# Editing an antibody against ribosomal protein uL30m

How can a binder cover nonpolar side chains while also satisfying the lysines and arginines beside them? That problem faces an antibody Fv at this largely helical site on large ribosomal subunit protein uL30m from Leotiomycetes. All structures here are computed, and every verdict on binding is a prediction, not a measurement.

Target: MSYFRITLMRSGIGLTKRTQGVLKALGLRQRMKTVFYPVTPEVAGQIMKVKELVSVREVDRALTVQELIAERKPDTGFYMEKAVPR

Starting design: VH: QVQLVQSGAEVKKPGSSVKVSCKASGGSFDGDAVSWVRQAPGQGLEWMGWIKPMLGFANYAQKFQGRVIITADESSNTAYMELNSLKSEDTAVYYCAKPPSEDDDDSGDYGDNLMDIWGQGTMVTVSS VL: DIVLTQTPLSLPVSLGDQASISCRSSQSLLDTDGDNYLHWYLQKPGQSPKLLIYKASNRASGVPDRFSGSGSGTDFTLKISRVEAEDLGVYFCSQTGSTNPITFGAGTKLELK

A model of the two together, with the target as the first chain:
């Protein structure tokens, strides 16, 4: 089963109630929040309504909160290692 | 202010099904999740699942997977919880719950799926 | 599933006492946004649960300031600075993690000695 991986890139503050309602349904209330939903026509339709605010890619599984936190942890020291793209 | 009004009490026989309704009054579900929670007499709270009507997407607790169907009808602002193959241990009060309504106030991010507004509860009794 | 363990299960008090209820989670409730998705409810006999505290420390609307929540990660505490008669009932913690089923603690009954 495939999933949409959806990250909110820009705030919906000051936009229409329709747009804010879609972000709320997706659980995208804060910038850089990442959520996962199954690839379905219903979810795709809602993503299209907010496509200018989100980054979307298809992945083979939904990640847990702990896995997402682990992806974003920088290494110790003066530089950060790049995360492996998924 | 949105209120959640549930259908009335039911008495059911083992092996049958029950379908409880939860209607939003004074507003709509919008993008909110509607959760279903049950409580057996003298026991704690047990989450059964939620639905996001806008997404047409429901999520279930593993214990109820395969026995519960949660649906919503956006035109009537009503969510439904159907529990099949009833047993005596399914005797409980069944609640629906949703996050607070937002009146363009974006000050408190209470998070997805918070259960703030609760229905009055529906007693379902399963007895022979 | 995330297991929430409440202690104590029964807490007898006198009116005016401070009360403290613990909720321990089997996994961290810290989300990617830096918030802990742990909530507290009070249920009085014959009533629906009522939200008291959301996201560990935020009081819900209309909740008196004698209620406070604290904690992070796996250990959380609800405190009542001076117990009043209207505070009696069963307290539940609950978590709403974005990738886990919602779960509740078993409850703590706050009752008069």
């Amino acid at each position: 089963m495939s999933y949409f991986r959806i990250t909110l890139m820009r705030s919906g503050i000051g936009l229409t109630k329709r747009t804010q309602g879609v972000l709320k349904a997706l659980g995208l209330r804060q910038r850089m929040k990442t959520v996962f939903y199954p690839v379905t026509p219903e979810v795709a339709g809602q993503i299209m309504k907010v496509k200018e605010l989100v980054s979307v890619r298809e992945v083979d599984r939904a990640l847990t909160v702990q896995e997402l936190i682990a992806e974003r942890k920088p290494d110790t020291g003066f530089y950060m290692e790049k995360a492996v793209p998924r | 202010q949105v209120q959640l009004v549930q259908s009335g009490a039911e008495v059911k026989k083992p092996g049958s099904s029950v379908k409880v309704s939860c209607k939003a009054s004074g507003g709509s579900f919008d993008g909110d999740a509607v959760s279903w929670v049950r409580q057996a007499p003298g026991q704690g709270l047990e989450w059964m699942g939620w639905i996001k009507p806008m997404l047409g997407f429901a999520n279930y607790a593993q214990k109820f997977q395969g026995r519960v169907i949660i649906t919503a009808d956006e035109s009537s602002n009503t969510a439904y919880m159907e529990l099949n193959s009833l047993k005596s241990e399914d005797t409980a009060v069944y609640y629906c719950a949703k996050p607070p309504s937002e009146d363009d106030d974006d000050s408190g991010d209470y998070g997805d799926n918070l259960m703030d507004i609760w229905g009055q509860g529906t007693m379902v009794t399963v007895s022979s | 599933d995330i297991v929430l363990t409440q202690t104590p299960l029964s807490l007898p008090v006198s009116l005016g006492d401070q009360a403290s209820i613990s909720c321990r989670s089997s996994q961290s409730l810290l989300d990617t946004d830096g918030d802990n998705y742990l909530h507290w409810y009070l249920q009085k006999p014959g009533q629906s649960p009522k939200l008291l505290i959301y996201k560990a420390s935020n009081r819900a609307s209309g909740v008196p300031d004698r209620f406070s929540g604290s904690g992070s990660g796996t250990d959380f505490t609800l405190k009542i600075s001076r117990v009043e008669a209207e505070d009696l009932g069963v307290y539940f913690c609950s978590q709403t993690g974005s990738t886990n089923p919602i779960t509740f603690g078993a409850g703590t009954k706050l009752e008069l000695k």

H: and L: mark the antibody's heavy and light chains, each numbered sequentially; unprefixed residues belong to the target. Each candidate is compared with its parent, the best design so far, and replaces it only by outperforming it.

## H:M54A and H:F57T

Q: In CDR-H2, H:M54 packs against G21, V22, A25 and Q46, and H:F57 against Y37 and P38. What happens when both shrink?

A: The candidate underperforms in silico. Alanine and threonine only graze the target, so lost packing is the likely cost, though neither edit can be singled out.

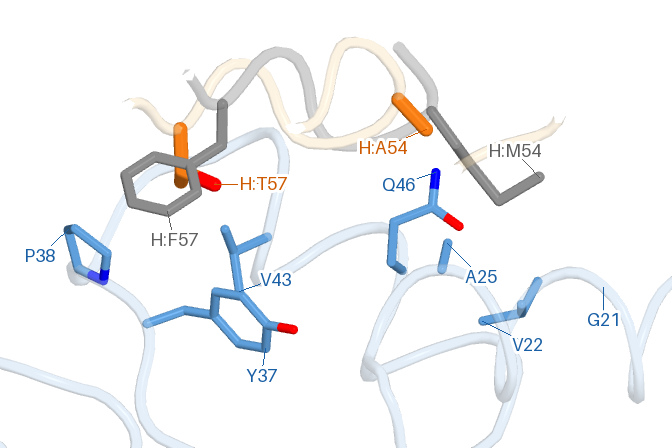
H:M54A and H:F57T near G21, V22, A25, Y37, P38, V43 and Q46, with old side chains gray, new ones orange and target residues blue. These views use one predicted model apiece and draw its polar contacts as dashes; some don't hold up in repeat predictions, and the text doesn't count them.

## H:D104H and L:D35H

Q: H:D104 forms a salt bridge with K17, while L:D35 brushes Q30. How do histidines compare?

A: They are predicted to be tolerated, with little change. The K17 bridge disappears and L:H35 still brushes Q30. New links, from H:D103 to R29 and the H:S101 backbone to K24, may compensate.

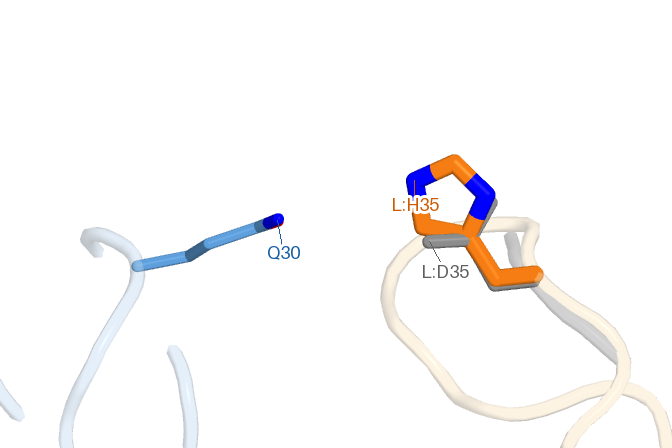
L:D35H beside Q30.

## H:D32Q, H:K52V, H:M54Q and H:D104E

Q: H:D32 and H:D104 pair with K24 and K17, H:K52 hydrogen-bonds to Y37 and the A25 backbone, and H:M54 packs around V22. What follows from replacing them together?

A: The candidate scores far below the parent, and its placement is unreliable. Losing charge pairing, hydrogen bonds and nonpolar packing at once may be too much.

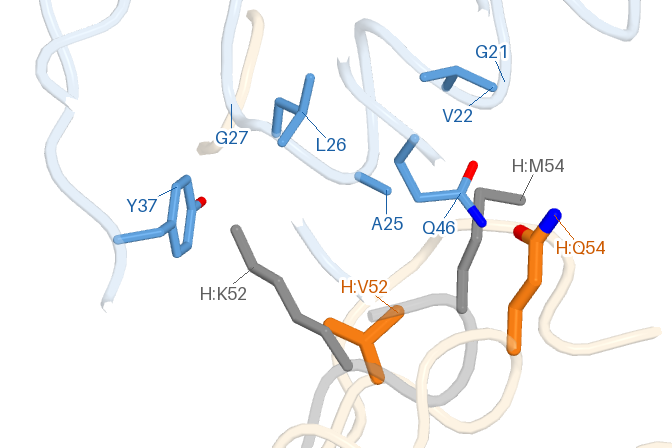
H:M54Q and H:K52V laid onto the parent's pose, near G21, V22, A25, L26, G27, Y37 and Q46.

## H:G31N, H:F57W, H:G111L and L:D31E

Q: H:G31 grazes G21, K24 and A25, and H:G111 grazes R29. H:F57 rests on Y37 and P38, while L:D31 pairs with K33 and touches V65. What does enlarging them do?

A: It is predicted to be severely damaging. No trustworthy pose emerges, so crowding is only a guess.

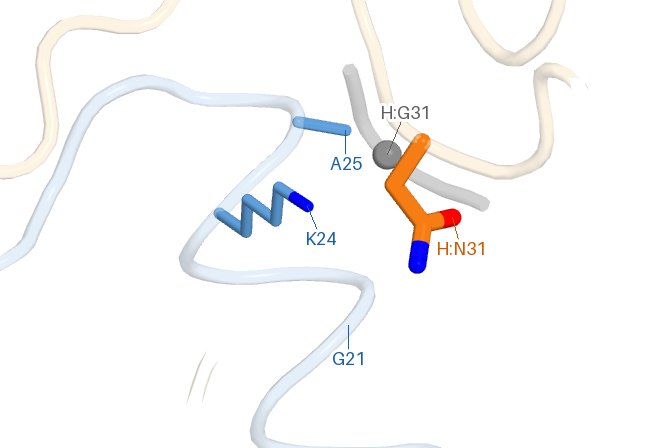
H:G31N near G21, K24 and A25.

## H:Y110F and H:G111L

Q: In CDR-H3, H:Y110 packs against and hydrogen-bonds to R29, which H:G111 skims. How do more hydrophobic residues fare?

A: The candidate scores about level with the parent. H:F110 packs on K33 instead, perhaps offsetting the lost contacts, and H:L111 finds no lasting partner.

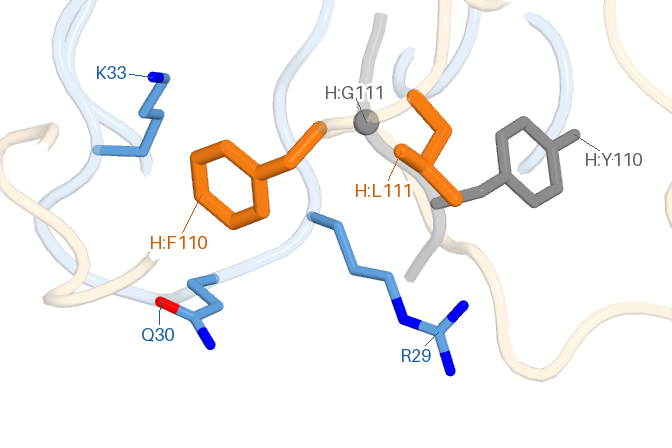
H:Y110F and H:G111L near R29, Q30 and K33, with the parent laid onto the new pose.

## H:L55F

Q: H:L55 sits against A25, L26, Y37 and Q46. What does an aromatic ring do here?

A: This candidate underperforms badly in silico. Phenylalanine keeps the same neighbors and H:D112 gains packing on G27, so the contacts do not explain the drop.

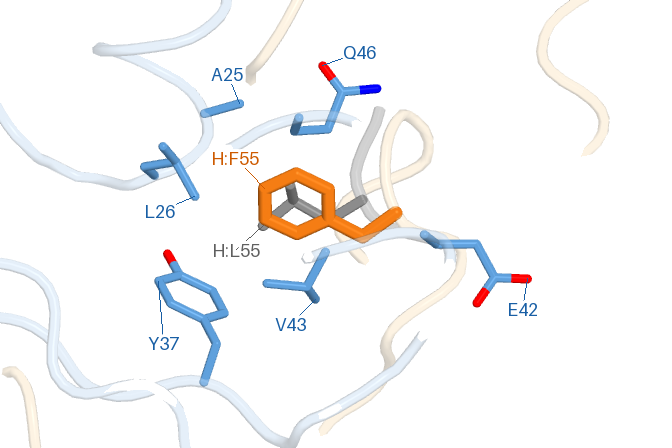
H:L55F among A25, L26, Y37, E42, V43 and Q46.

## H:K52W

Q: H:K52 donates hydrogen bonds to Y37 and the A25 backbone. How does tryptophan compare?

A: The edit is predicted to be damaging. The ring packs on K24 and A25, but the hydrogen bonds vanish and the pose shifts, taking H:M54 off G21, V22 and A25. New contacts, including an H:D112 salt bridge with R29, apparently cannot repay that loss.

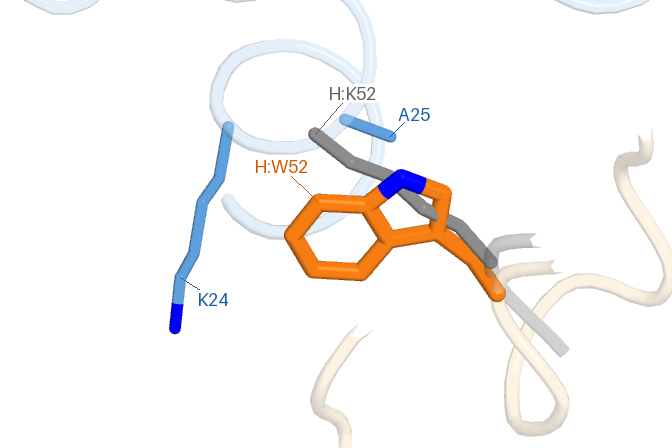
H:K52W near K24 and A25, with the parent laid onto the new pose.

## H:G56R

Q: H:G56 has no stable contact with the target. What does arginine bring?

A: The candidate outperforms the parent in silico and takes its place. H:R56 packs against E42. Its reach probably extends the CDR-H2 interface, and opposite charges may help, although no salt bridge appears.

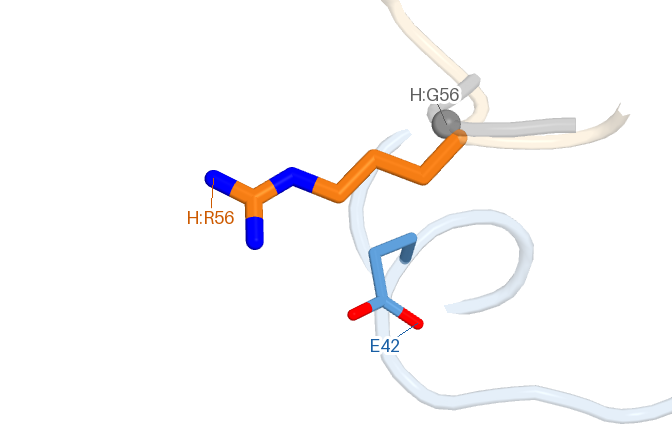
H:G56R beside E42.

## L:T99Q

Q: In CDR-L3, L:T99 leans on T64. What about a longer polar side chain?

A: It is predicted to be tolerated, without clear gain. Glutamine gives up T64 for a hydrogen bond to the F36 backbone, seemingly an even trade.

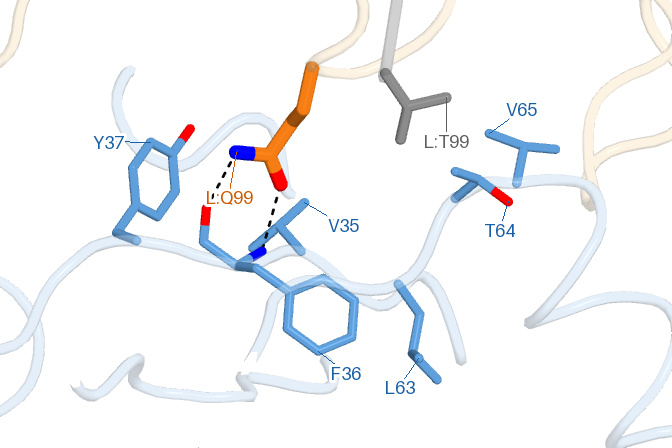
L:T99Q near V35, F36, Y37, L63, T64 and V65.

## H:D30K and H:L55M

Q: H:D30 lightly touches K24, and H:L55 now packs on L26, Y37 and Q46. How do lysine and methionine fare?

A: Together they score far below the parent. H:K30 makes no lasting contact. H:M55 adds A25 and V43 but leaves Y37, while H:M54 loses V22. Repulsion near K24 or disturbed packing could be responsible, despite some new contacts elsewhere.

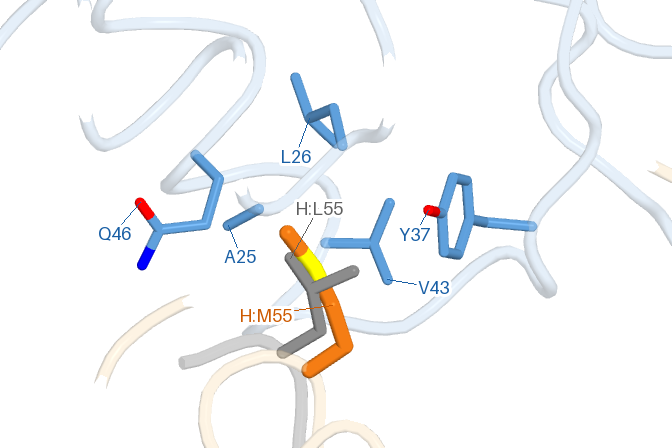
H:L55M among A25, L26, Y37, V43 and Q46.

## H:M54A and L:T99S

Q: H:M54 covers V22, A25 and Q46, and L:T99 touches T64. What does trimming both do?

A: The candidate underperforms in silico. Alanine only skims A25 and Q46, and serine loses touch with the target. Both candidates carrying H:M54A fall behind, suggesting that methionine's reach matters, though neither isolates it.

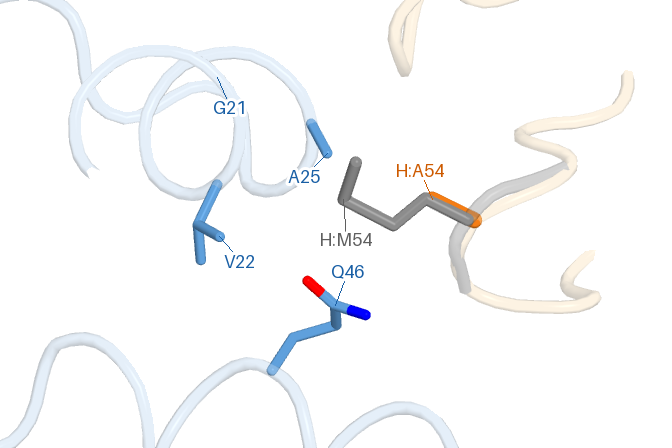
H:M54A near G21, V22, A25 and Q46.

## H:L55F, H:F57Y, H:N113L and L:G97L

Q: H:L55 packs on L26, Y37 and Q46, and H:F57 on Y37 and P38. Neither H:N113 nor L:G97 holds a steady contact. What is the combined effect?

A: The set is predicted to be advantageous and becomes the parent. H:F55 adds A25 and V43, H:Y57 keeps Y37 and P38, and L:L97 reaches V65, while H:L113 remains without a partner. H:K52 gains packing on Y37 but loses its bond to A25.

Broader nonpolar coverage may explain the gain, but no single edit earns the credit. H:L55F alone scores far below the starting design, so its value seems to depend on its surroundings, which now include H:R56.

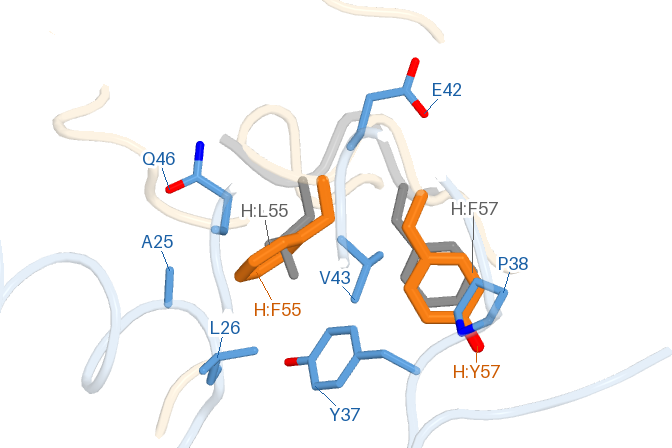
H:L55F and H:F57Y near A25, L26, Y37, P38, E42, V43 and Q46.

## H:M54F

Q: H:M54 still lies against V22, A25 and Q46. How does phenylalanine fit?

A: The candidate scores far below the parent. The ring retains only Q46, although H:K52 regains its bond to A25. A flexible chain probably follows this helical surface better than a rigid ring.

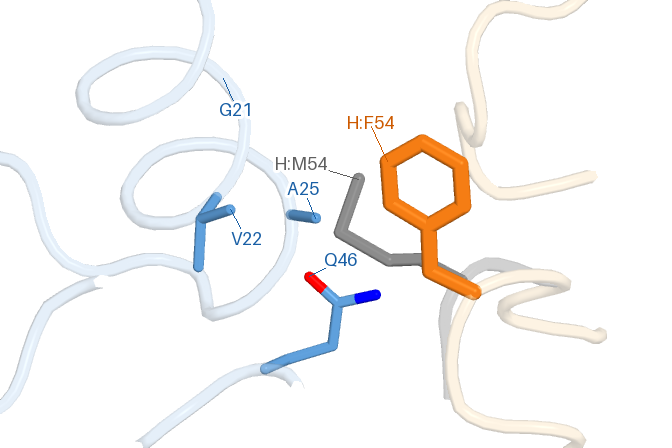
H:M54F near G21, V22, A25 and Q46.

## H:F55E, H:S101A, L:L30P and L:D33T

Q: H:F55 fills the patch around L26 and Y37, and L:D33 touches Q30 and pairs with K33. H:S101 and L:L30 graze K24 and I69, respectively. What do these replacements do?

A: They are predicted to be highly damaging, leaving no dependable pose. A charge in the nonpolar patch, a lost salt bridge and a proline constraining CDR-L1 are all plausible causes.

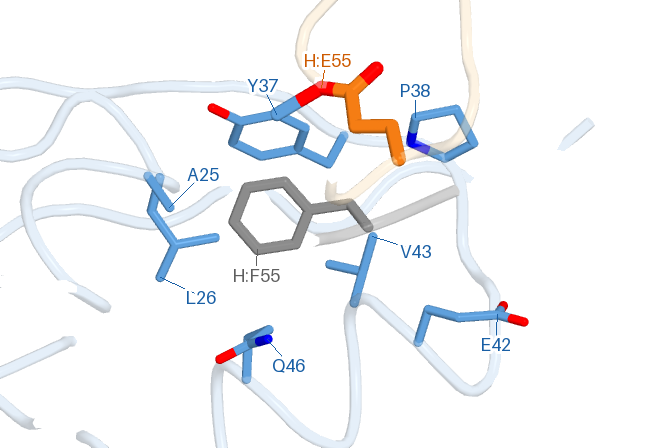
H:F55E near A25, L26, Y37, P38, E42, V43 and Q46.

## H:S101D and L:Y37D

Q: H:S101 brushes K24, and the light chain's L:Y37 hydrogen-bonds to K33. What happens with aspartate at both?

A: The candidate outperforms the parent in silico, and both edits are kept. Neither aspartate contacts the target steadily. H:D109 gains a salt bridge with R29, while L:D31 loses its bridge with K33 and H:P100 its backbone bond to K24. The contacts leave the gain unclear, though extra negative charge may suit this basic region.

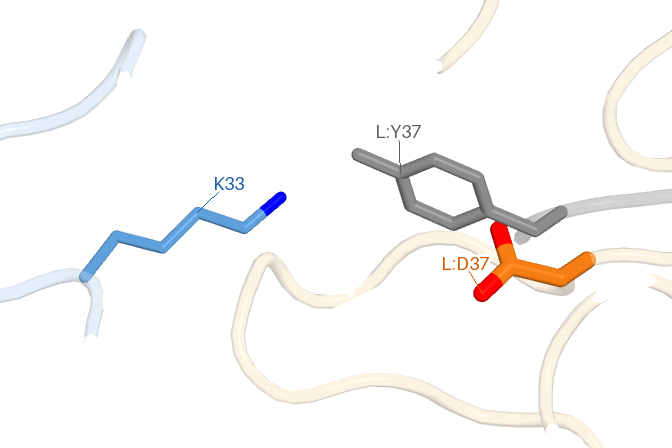
L:Y37D near K33.

## The resulting design

The best design carries H:L55F, H:G56R, H:F57Y, H:S101D, H:N113L, L:Y37D and L:G97L. It scores far above the start in silico, with a confidently predicted interface.

Final design: VH: QVQLVQSGAEVKKPGSSVKVSCKASGGSFDGDAVSWVRQAPGQGLEWMGWIKPMFRYANYAQKFQGRVIITADESSNTAYMELNSLKSEDTAVYYCAKPPDEDDDDSGDYGDLLMDIWGQGTMVTVSS VL: DIVLTQTPLSLPVSLGDQASISCRSSQSLLDTDGDNDLHWYLQKPGQSPKLLIYKASNRASGVPDRFSGSGSGTDFTLKISRVEAEDLGVYFCSQTLSTNPITFGAGTKLELK

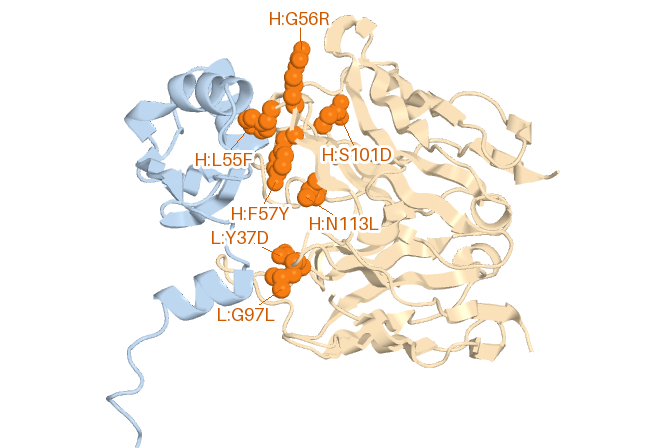
The whole final complex, with the target pale blue, the binder pale orange and side chains that differ from the start as orange spheres.

## What this target wants

The predictions favor an interface centered on CDR-H2. That means a hydrogen-bonding lysine at H:52 for Y37, a flexible methionine at H:54 over V22, A25 and Q46, and an aromatic ring at H:57 on Y37 and P38. Arginine at H:56, against E42, is the only improvement traced to a single edit. The patch around L26 suits leucine at H:55, or phenylalanine with the accompanying edits.

Around this core, the best model places acids opposite bases, H:D109 at R29 and L:D33 at K33, with L:L97 covering V65. H:104, H:110 and L:99 appear more forgiving.

The predictions argue against tryptophan at H:52 and phenylalanine at H:54. Less certainly, because the edits come in groups, they also disfavor shrinking H:54 or H:57, methionine or glutamate at H:55, and added positive charge near K24.